The starting design is a nanobody (VHH) of 125 residues, modelled against an addiction module antidote protein of the HigA family. Every structure and binding outcome here is computed, and none is measured.

Target sequence: MKMLNELPTVGEVLAEEFLAPLNISQNALAKILGIPQNRLSDIINGKRGITADTDLRLCKYFGLTDGYFAGMQLDFERIKAKRKIQDDLDHIVPLKKQPA

Starting design: QVQLVETGGGLVQPGGSLRLSCTASGFTFSDLAMNWVRQAPGKGLEWLSGINDDGGSTYYADSVKGRFTISRDNAKNTLYLQMNSLQPDDTAVYFCAKALGGRVYRYPPLGYAIWGQGTQVTVSS

The predicted pose of the binder on its target:
Amino acid sequence: MKMLNELPTVGEVLAEEFLAPLNISQNALAKILGIPQNRLSDIINGKRGITADTDLRLCKYFGLTDGYFAGMQLDFERIKAKRKIQDDLDHIVPLKKQPA
Amino acid sequence: QVQLVETGGGLVQPGGSLRLSCTASGFTFSDLAMNWVRQAPGKGLEWLSGINDDGGSTYYADSVKGRFTISRDNAKNTLYLQMNSLQPDDTAVYFCAKALGGRVYRYPPLGYAIWGQGTQVTVSS
């Protein structure tokens, strides 16, 4: 059902991999984190990205290393961008640094 | 289409070793992190280990740390799991899982992963 070409947002991962299995509502989480409910709702619905502030609060609550959610968000955006611009990237010549 | 094929399972005595392989096709293997998970009889999925896209970073569950080693060969589109000091509790079907992105996470979002068919590992006297 989930396909490689349709990466979830970090908000969807939060909702489906954290909140649902632990039976935590969005309202309860927003209260625990001390953030506005509409900010959390927008993140979960994909209307807003996760900031460093929100990442730190989430990581503290869930016992995760700082940057877990923000890093995942960046990782997903990197893969999406690479899929879109690979032809352009293939024309860029590296500045004689060792390839990754 | 995306295909993951695990091999290398089998019957082994306690204290023994096995090396699992996972051959990938249908996607750019070197762009994505990979994970190993297992499922013991009558139990849920247990994440074991993950490795980032270029092999530079690895993570292990506490239950296998020091005994299992994850590695990958991107030229061969193959993921490996070296399992040492196997115990009866390690009896399970072992799956490799394609990650969503190129980075490994200690508690990866496995609900979005694509899995192979698995390979059976049985540890008994």
């Amino acid at each position: 059902m989930k396909m490689l070409n349709e990466l979830p947002t970090v908000g969807e991962v939060l909702a489906e991999e954290f909140l649902a299995p632990l039976n935590i509502s969005q309202n309860a989480l927003a209260k625990i984190l001390g953030i506005p409910q509409n900010r959390l709702s927008d993140i979960i619905n994909g209307k807003r990205g996760i900031t460093a502030d929100t990442d730190l609060r989430l990581c503290k609550y869930f016992g995760l290393t700082d940057g877990y959610f923000a890093g995942m968000q960046l990782d997903f955006e990197r893969i999406k961008a690479k899929r879109k611009i690979q032809d352009d990237l293939d024309h860029i010549v590296p500045l004689k640094k060792q390839p990754a | 289409q995306v295909q993951l094929v695990e091999t290398g399972g089998g019957l082994v005595q306690p204290g023994g070793s096995l090396r699992l392989s996972c051959t990938a096709s249908g996607f750019t293997f070197s762009d994505l992190a990979m994970n190993w998970v297992r499922q013991a009889p009558g139990k849920g999925l247990e994440w074991l280990s993950g490795i980032n896209d270029d092999g530079g970073s690895t993570y292990y569950a506490d239950s296998v740390k020091g005994r299992f080693t994850i590695s990958r060969d991107n030229a061969k589109n193959t993921l490996y799991l070296q399992m040492n000091s196997l115990q009866p509790d390690d009896t399970a079907v072992y799956f490799c899982a394609k990650a969503l992105g190129g980075r490994v996470y200690r508690y990866p979002p496995l609900g979005y992963a694509i899995w192979g068919q698995g390979t059976q590992v049985t540890v008994s006297s």

Residues are numbered sequentially along each chain, not by an antibody scheme. The nanobody meets its target mainly through CDR3. Binder G102 and R103 make backbone hydrogen bonds to target D75, and binder Y105 bonds to the same aspartate while resting against target Y68 and M72. Binder L100 lies on target L7, P8 and F76, and binder P109, G111 and Y112 gather around target E17. CDR1 and CDR2 each add a salt bridge, from binder D31 to target K82 and from binder D53 to target R78.

All mutations are in the binder. Each mutant is built on and compared with the template, the best design so far.

## Mutant 1: R103E

Flag on R103E: a predicted affinity loss. In the template, R103 lies against target D75 and close to the like charge of target R78. Glutamate might seem a better partner for that arginine, but it would also bring negative charge beside the aspartate. That may be the greater cost, though the mutant has no reliable pose to confirm it.

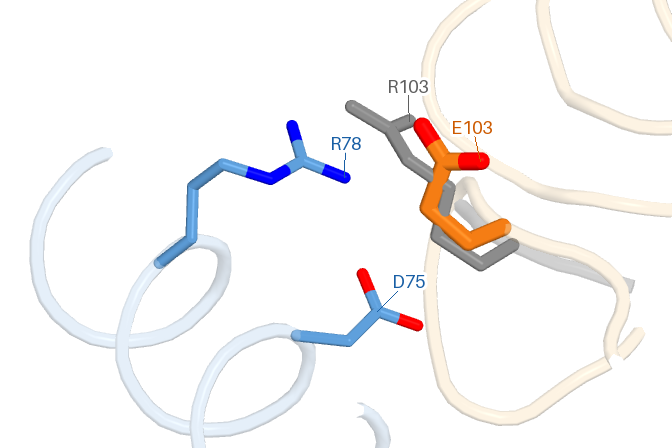
R103E laid onto the template's pose, with the old side chain gray, the new one orange, and target D75 and R78 blue. Each close-up shows one of several predicted models, with close polar atoms joined by dashes; only those that persist from model to model count as bonds in the text.

## Mutant 2: Y105R

Y105R is tried, and modelled binding to the target drops. The tyrosine combines packing on target Y68 and M72 with a hydrogen bond to target D75. Arginine could in principle pair with the aspartate, but its placement is uncertain. A flexible, charged chain probably replaces the ring and hydroxyl poorly.

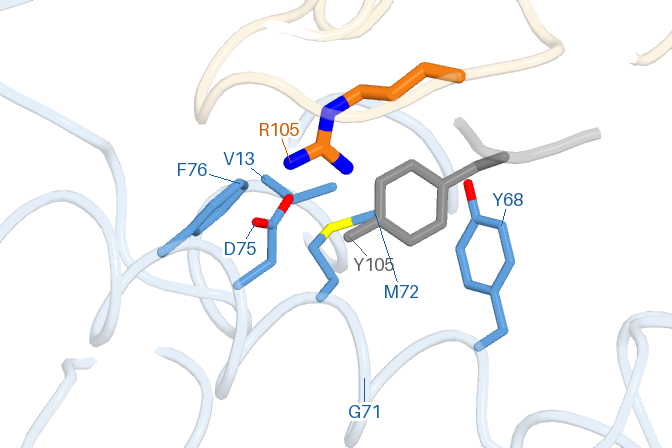
Y105R laid onto the template's pose, among target Y68, M72, D75 and F76.

## Mutant 3: G102D+G111K

With the template as the baseline, G102D+G111K leaves predicted affinity about level. The two CDR3 glycines make backbone hydrogen bonds to target D75 and E17, respectively. The mutant cannot be placed confidently, so contacts do not explain why two new charges are tolerated. Neither mutation is kept.

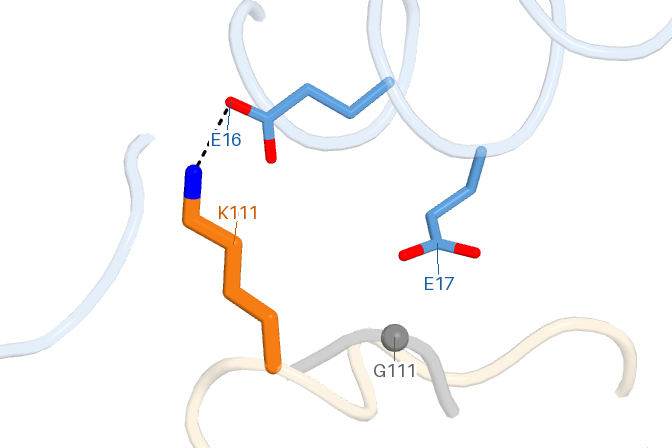
G111K beside target E16 and E17.

## Mutant 4: L110I

The computed flag on L110I is a loss of affinity. Binder L110, in CDR3, only grazes target E17, and the isoleucine's position is unresolved. Moving the side chain's branch next to the backbone may disturb the shape of the loop.

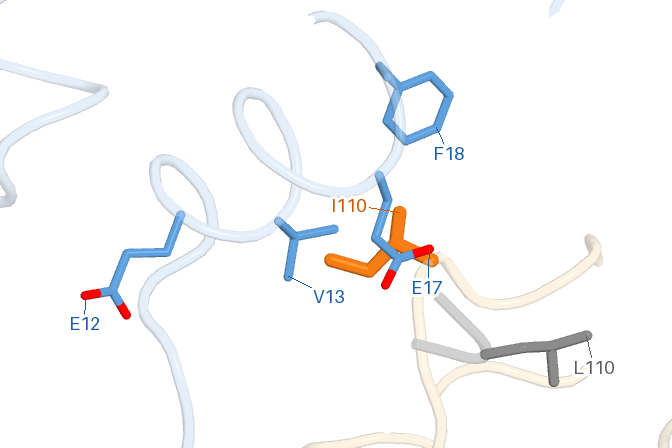
L110I overlaid on the template's pose, near target E12, V13, E17 and F18.

## Mutant 5: Y112P

With Y112P tried, predicted binding falls. The tyrosine touches target K2, P8, V13 and E17, and hydrogen-bonds to target E16 and the backbone of target E12. No dependable pose emerges for the mutant. Proline removes the aromatic ring, but it also restricts the backbone and lacks an amide hydrogen, so the side chain need not be the cause.

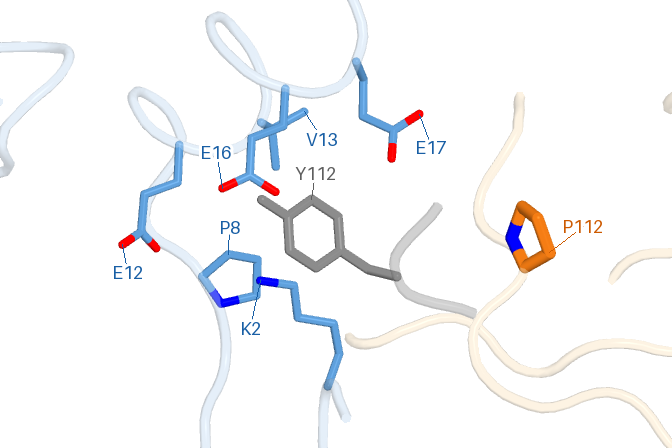
Y112P laid onto the template's pose, with target K2, P8, E12, V13, E16 and E17.

## Mutant 6: L100I

Against the template, L100I raises predicted affinity, and this mutant becomes the new template. Isoleucine stays on target P8 and F76 but leaves target L7. Elsewhere, binder V2 now meets target L4 and binder T28 hydrogen-bonds to target N5, while binder Y107 and P109 lose their packing on target L64 and M72, respectively. The reshaped hydrophobic side chain seems to settle the nanobody toward the target's N-terminal loop.

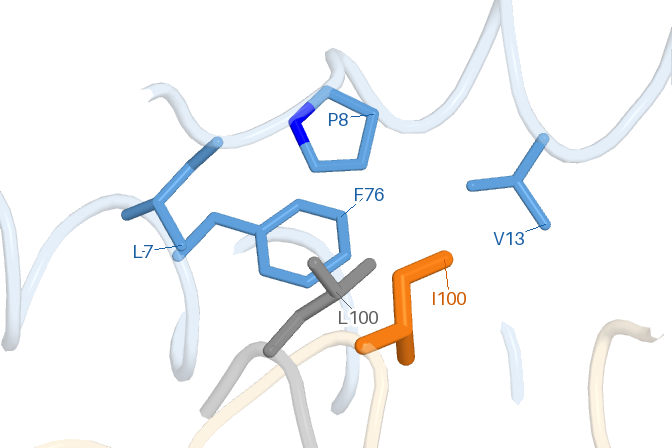
L100I with target L7, P8, V13 and F76.

## Mutant 7: L110I

Flag on L110I, now alongside I100: a large predicted affinity loss. In this template, L110 makes a backbone hydrogen bond to target E17. Isoleucine could form the same bond, but its branching may disfavor the required loop geometry. The mutant's pose is too uncertain to check this.

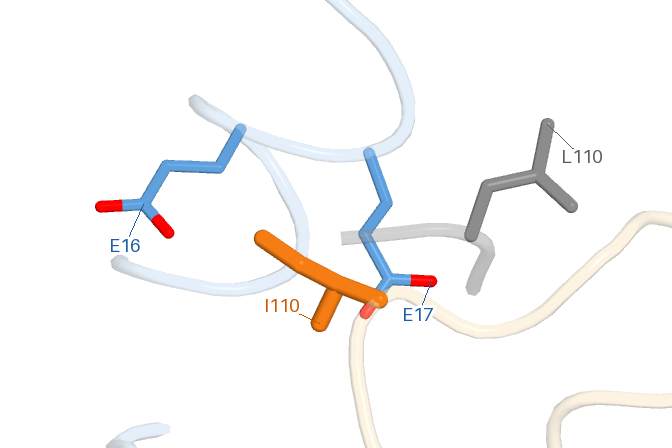
L110I beside target E16 and E17.

## Mutant 8: R103P+Y105F

R103P+Y105F is tried, and modelled binding drops sharply. Both original residues hydrogen-bond to target D75. Proline cannot donate a backbone hydrogen bond and phenylalanine has no hydroxyl, so both links are probably lost. With two mutations and no trustworthy pose, the cost cannot be divided between them.

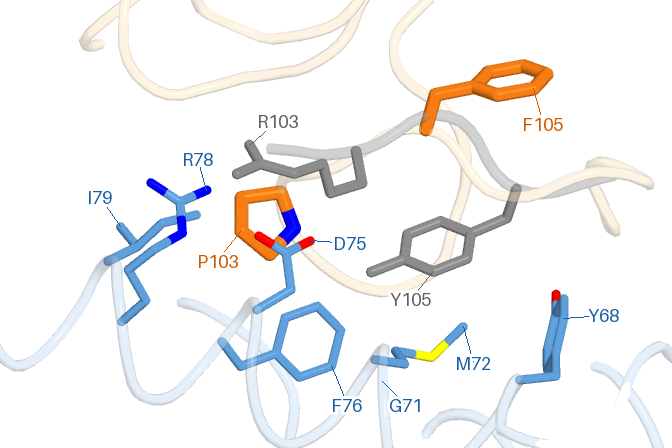
R103P+Y105F overlaid on the template's pose, near target Y68, M72, D75 and R78.

## Mutant 9: D53F+Y112R

With the template as the baseline, D53F+Y112R greatly lowers predicted affinity. Phenylalanine cannot keep the salt bridge from binder D53 to target R78, and arginine replaces a ring that lies across target P8, V13, E16 and E17. The mutant has no clear placement, and either mutation or both could be responsible.

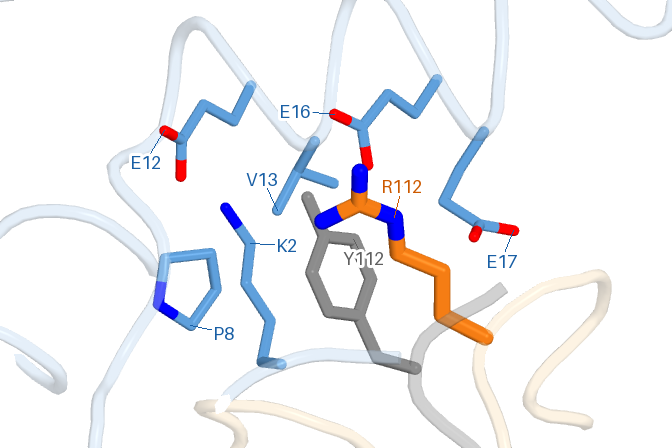
Y112R laid onto the template's pose, near target P8, V13, E16 and E17.

## Mutant 10: L110V

The flag on L110V is a steep loss in computed affinity. Whether the backbone bond to target E17 survives is unknown, since the pose is unresolved. Valine, like isoleucine, branches at the beta carbon, and their shared outcome suggests that this stretch of CDR3 accommodates such branching poorly.

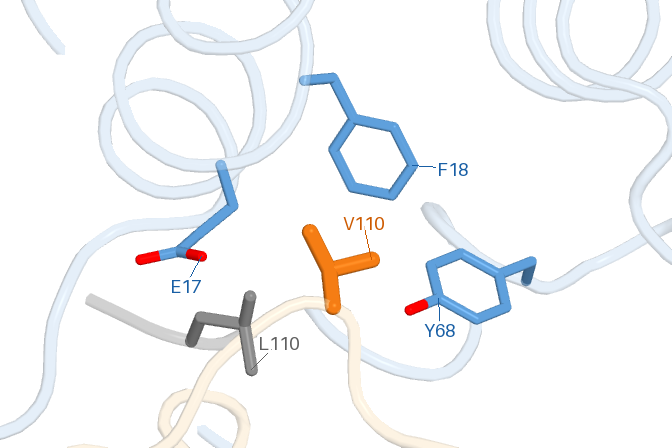
L110V overlaid on the template's pose, with target E17, F18 and Y68.

## Mutant 11: G101D+P109S

With G101D+P109S tried, predicted binding falls far below the template's. Binder G101 skims target D75, F76 and I79, while binder P109 rests on target V13 and E17. Aspartate may crowd the helix and repel target D75, and serine may loosen the loop. No reliable pose supports one explanation over the other.

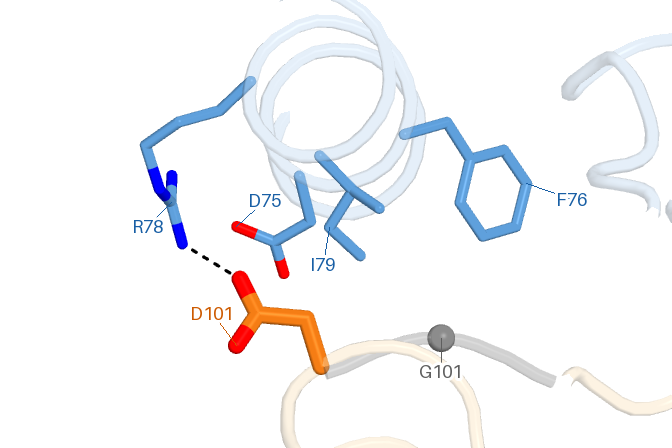
G101D with target D75, F76, R78 and I79.

## Mutant 12: L32F+Y112N

Relative to the template, L32F+Y112N raises computed affinity, and both mutations are carried forward. In CDR1, L32 hardly reaches target L7, whereas the larger phenylalanine packs against it. Binder N112 gives up the tyrosine's broad packing but keeps the backbone hydrogen bond to target E17, and binder Y107 regains target L64. Better hydrophobic contact in CDR1 is a plausible source of the gain, but neither mutation is tested alone.

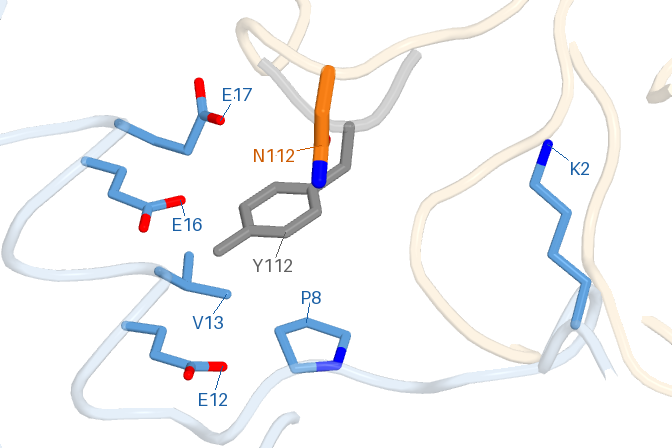
Y112N with target K2, P8, E12, V13, E16 and E17.

## Mutant 13: R103G

Flag on R103G: a large modelled affinity loss. The arginine both packs against target D75 and bonds to it through the backbone. Glycine removes the packing side chain and adds flexibility, which may unsettle that bond too. The mutant's own contacts cannot be assigned with confidence.

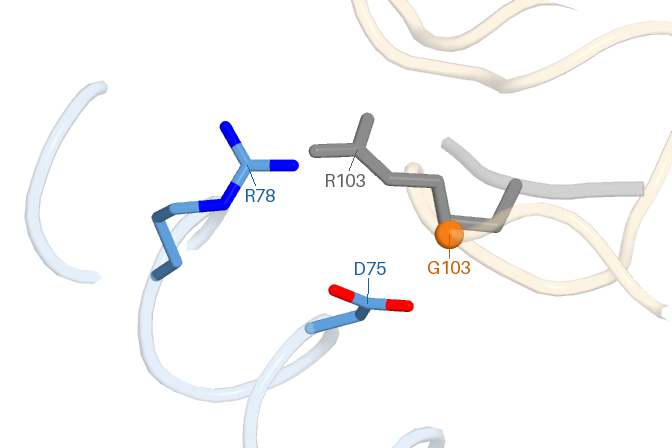
R103G beside target D75 and R78.

## Mutant 14: Y107G

Y107G is tried, and predicted binding holds about steady. The CDR3 tyrosine lies on target F18 and L64, while glycine makes no lasting target contact. Binder Y105 gains packing on target D75, and binder N112 loses its backbone bond to target E17. The ring at 107 appears dispensable despite its contacts. With no gain, the template keeps its tyrosine.

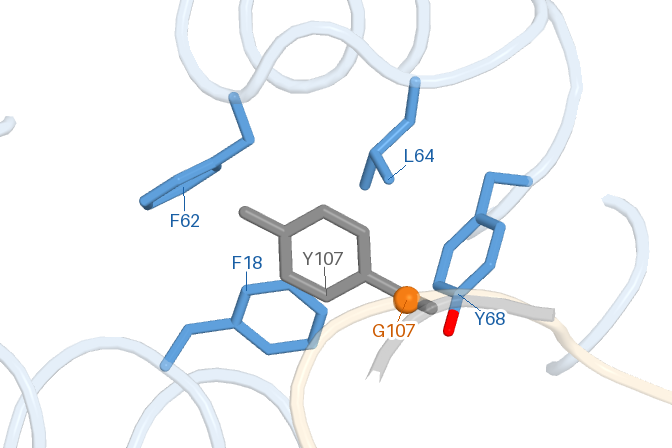
Y107G with target F18, F62, L64 and Y68.

## Mutant 15: Y105K

With the template as the baseline, Y105K lowers predicted affinity. Lysine still lies against target Y68 and M72, but the hydrogen bond to target D75 disappears and no salt bridge replaces it. Together with Y105R, this suggests that a hydroxyl held in place by a rigid ring serves the aspartate better than a mobile positive charge.

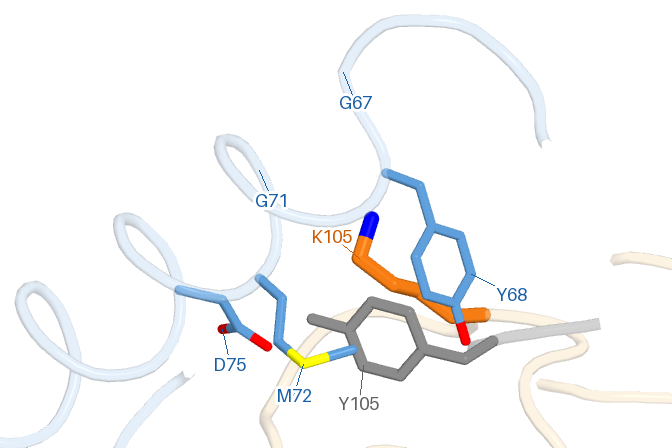
Y105K among target G67, Y68, G71, M72 and D75.

## Mutant 16: G26A

The computed flag on G26A is an affinity gain, and the mutation joins the template. Alanine, like glycine, only brushes target L4, but its CDR1 neighbor F27 now packs against that leucine. Binder Y107 loses contact with target F18, and binder N112 loses its backbone bond to target E17. The benefit is probably indirect, with alanine favoring a CDR1 shape that presents F27 to the target.

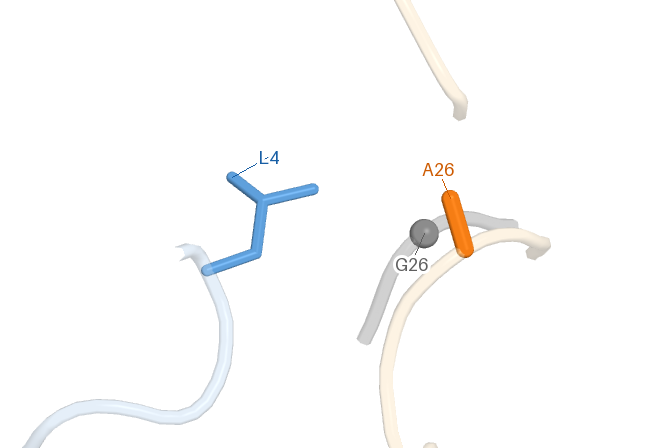
G26A beside target L4.

## Mutant 17: G101L

With G101L tried, modelled binding drops steeply. The glycine sits just within reach of target L7, D75, F76 and I79. These mostly hydrophobic neighbors might seem to invite leucine, yet the mutant finds no convincing pose. There may be too little room for a large side chain, or the loop may need glycine's backbone freedom. Either reading also fits G101D+P109S.

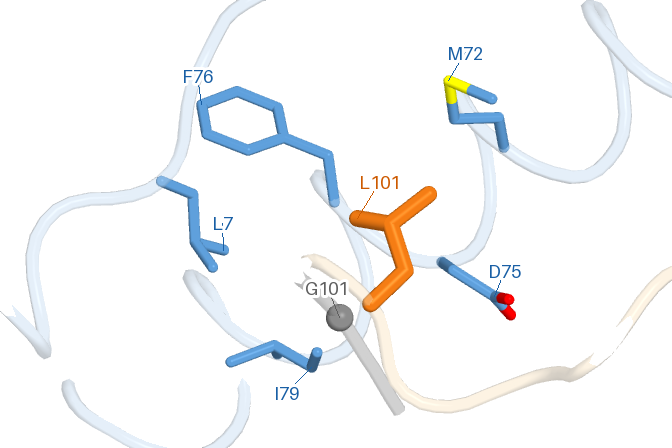
G101L with target L7, M72, D75, F76 and I79.

## Mutant 18: R103G

Against the template that now carries A26, R103G again lowers predicted affinity by a wide margin. The arginine's contacts with target D75 are the same as before, and the glycine mutant again lacks a reliable pose. The change in CDR1 apparently does not ease the dependence on this part of CDR3.

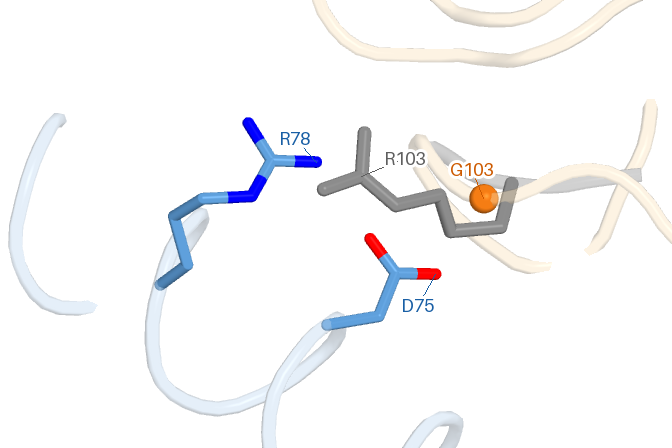
R103G laid onto the template's pose, beside target D75 and R78.

## Mutant 19: R103L+Y105F

Flag on R103L+Y105F: a large predicted affinity loss. Unlike proline, leucine could keep the backbone bond to target D75, but it sets a nonpolar side chain by that charge, while phenylalanine removes the hydroxyl at 105. The aspartate may be left short of polar partners, although the pose is uncertain and the two effects cannot be separated.

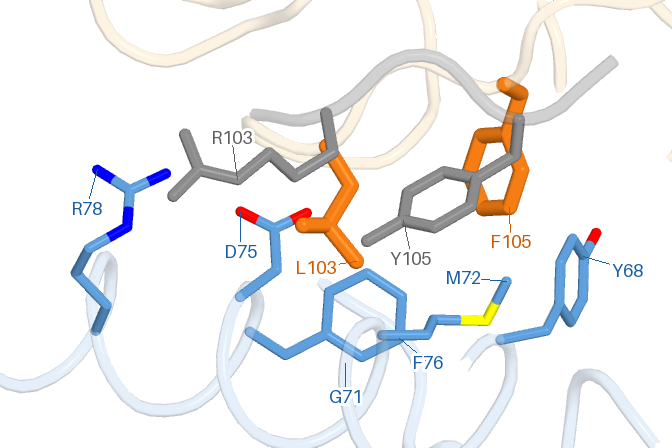
R103L+Y105F overlaid on the template's pose, near target Y68, M72, D75 and R78.

## The final template

The best design is mutant 16, which carries G26A+L32F+L100I+Y112N. Its predicted binding is far better than that of the starting design, and its interface is modelled with moderate confidence.

Final design: QVQLVETGGGLVQPGGSLRLSCTASAFTFSDFAMNWVRQAPGKGLEWLSGINDDGGSTYYADSVKGRFTISRDNAKNTLYLQMNSLQPDDTAVYFCAKAIGGRVYRYPPLGNAIWGQGTQVTVSS

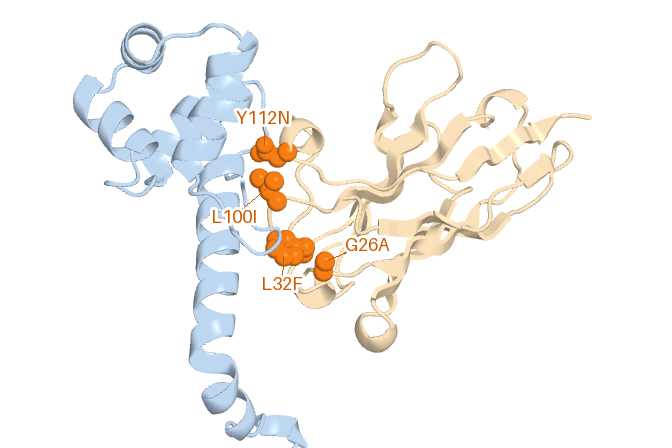
The final complex, with the target pale blue, the binder pale orange, and the side chains that differ from the start as orange spheres.

The predictions favor a binder anchored on the target helix that carries D75. Binder G102 and R103 supply backbone hydrogen bonds to that aspartate, and binder Y105 adds a hydroxyl for it and a ring for target Y68 and M72. Every mutant that replaces R103 or Y105 fares worse, even though the arginine sits near a like charge. Acidic side chains at binder 53 and 31 pair with target R78 and R83 in the final model, though neither is tested alone.

They also favor hydrophobic contact with the target's N-terminal loop and nearby F76. That means isoleucine at binder 100, alanine at 26 with F27 on target L4, and phenylalanine at 32 on target N5 and L7, the last supported only together with N112. Binder T28 and N112 add hydrogen bonds to target N5 and E17, respectively, and aromatic rings at binder 107 and 112 appear optional.

The models argue against sizeable side chains at binder 101, beta-branching at 110, proline at 112, glycine or glutamate at 103, and positive charge at 105. Binder G101 and L110 make little side-chain contact with the target, yet the predictions favor keeping both, probably because they help CDR3 hold the shape that fits it.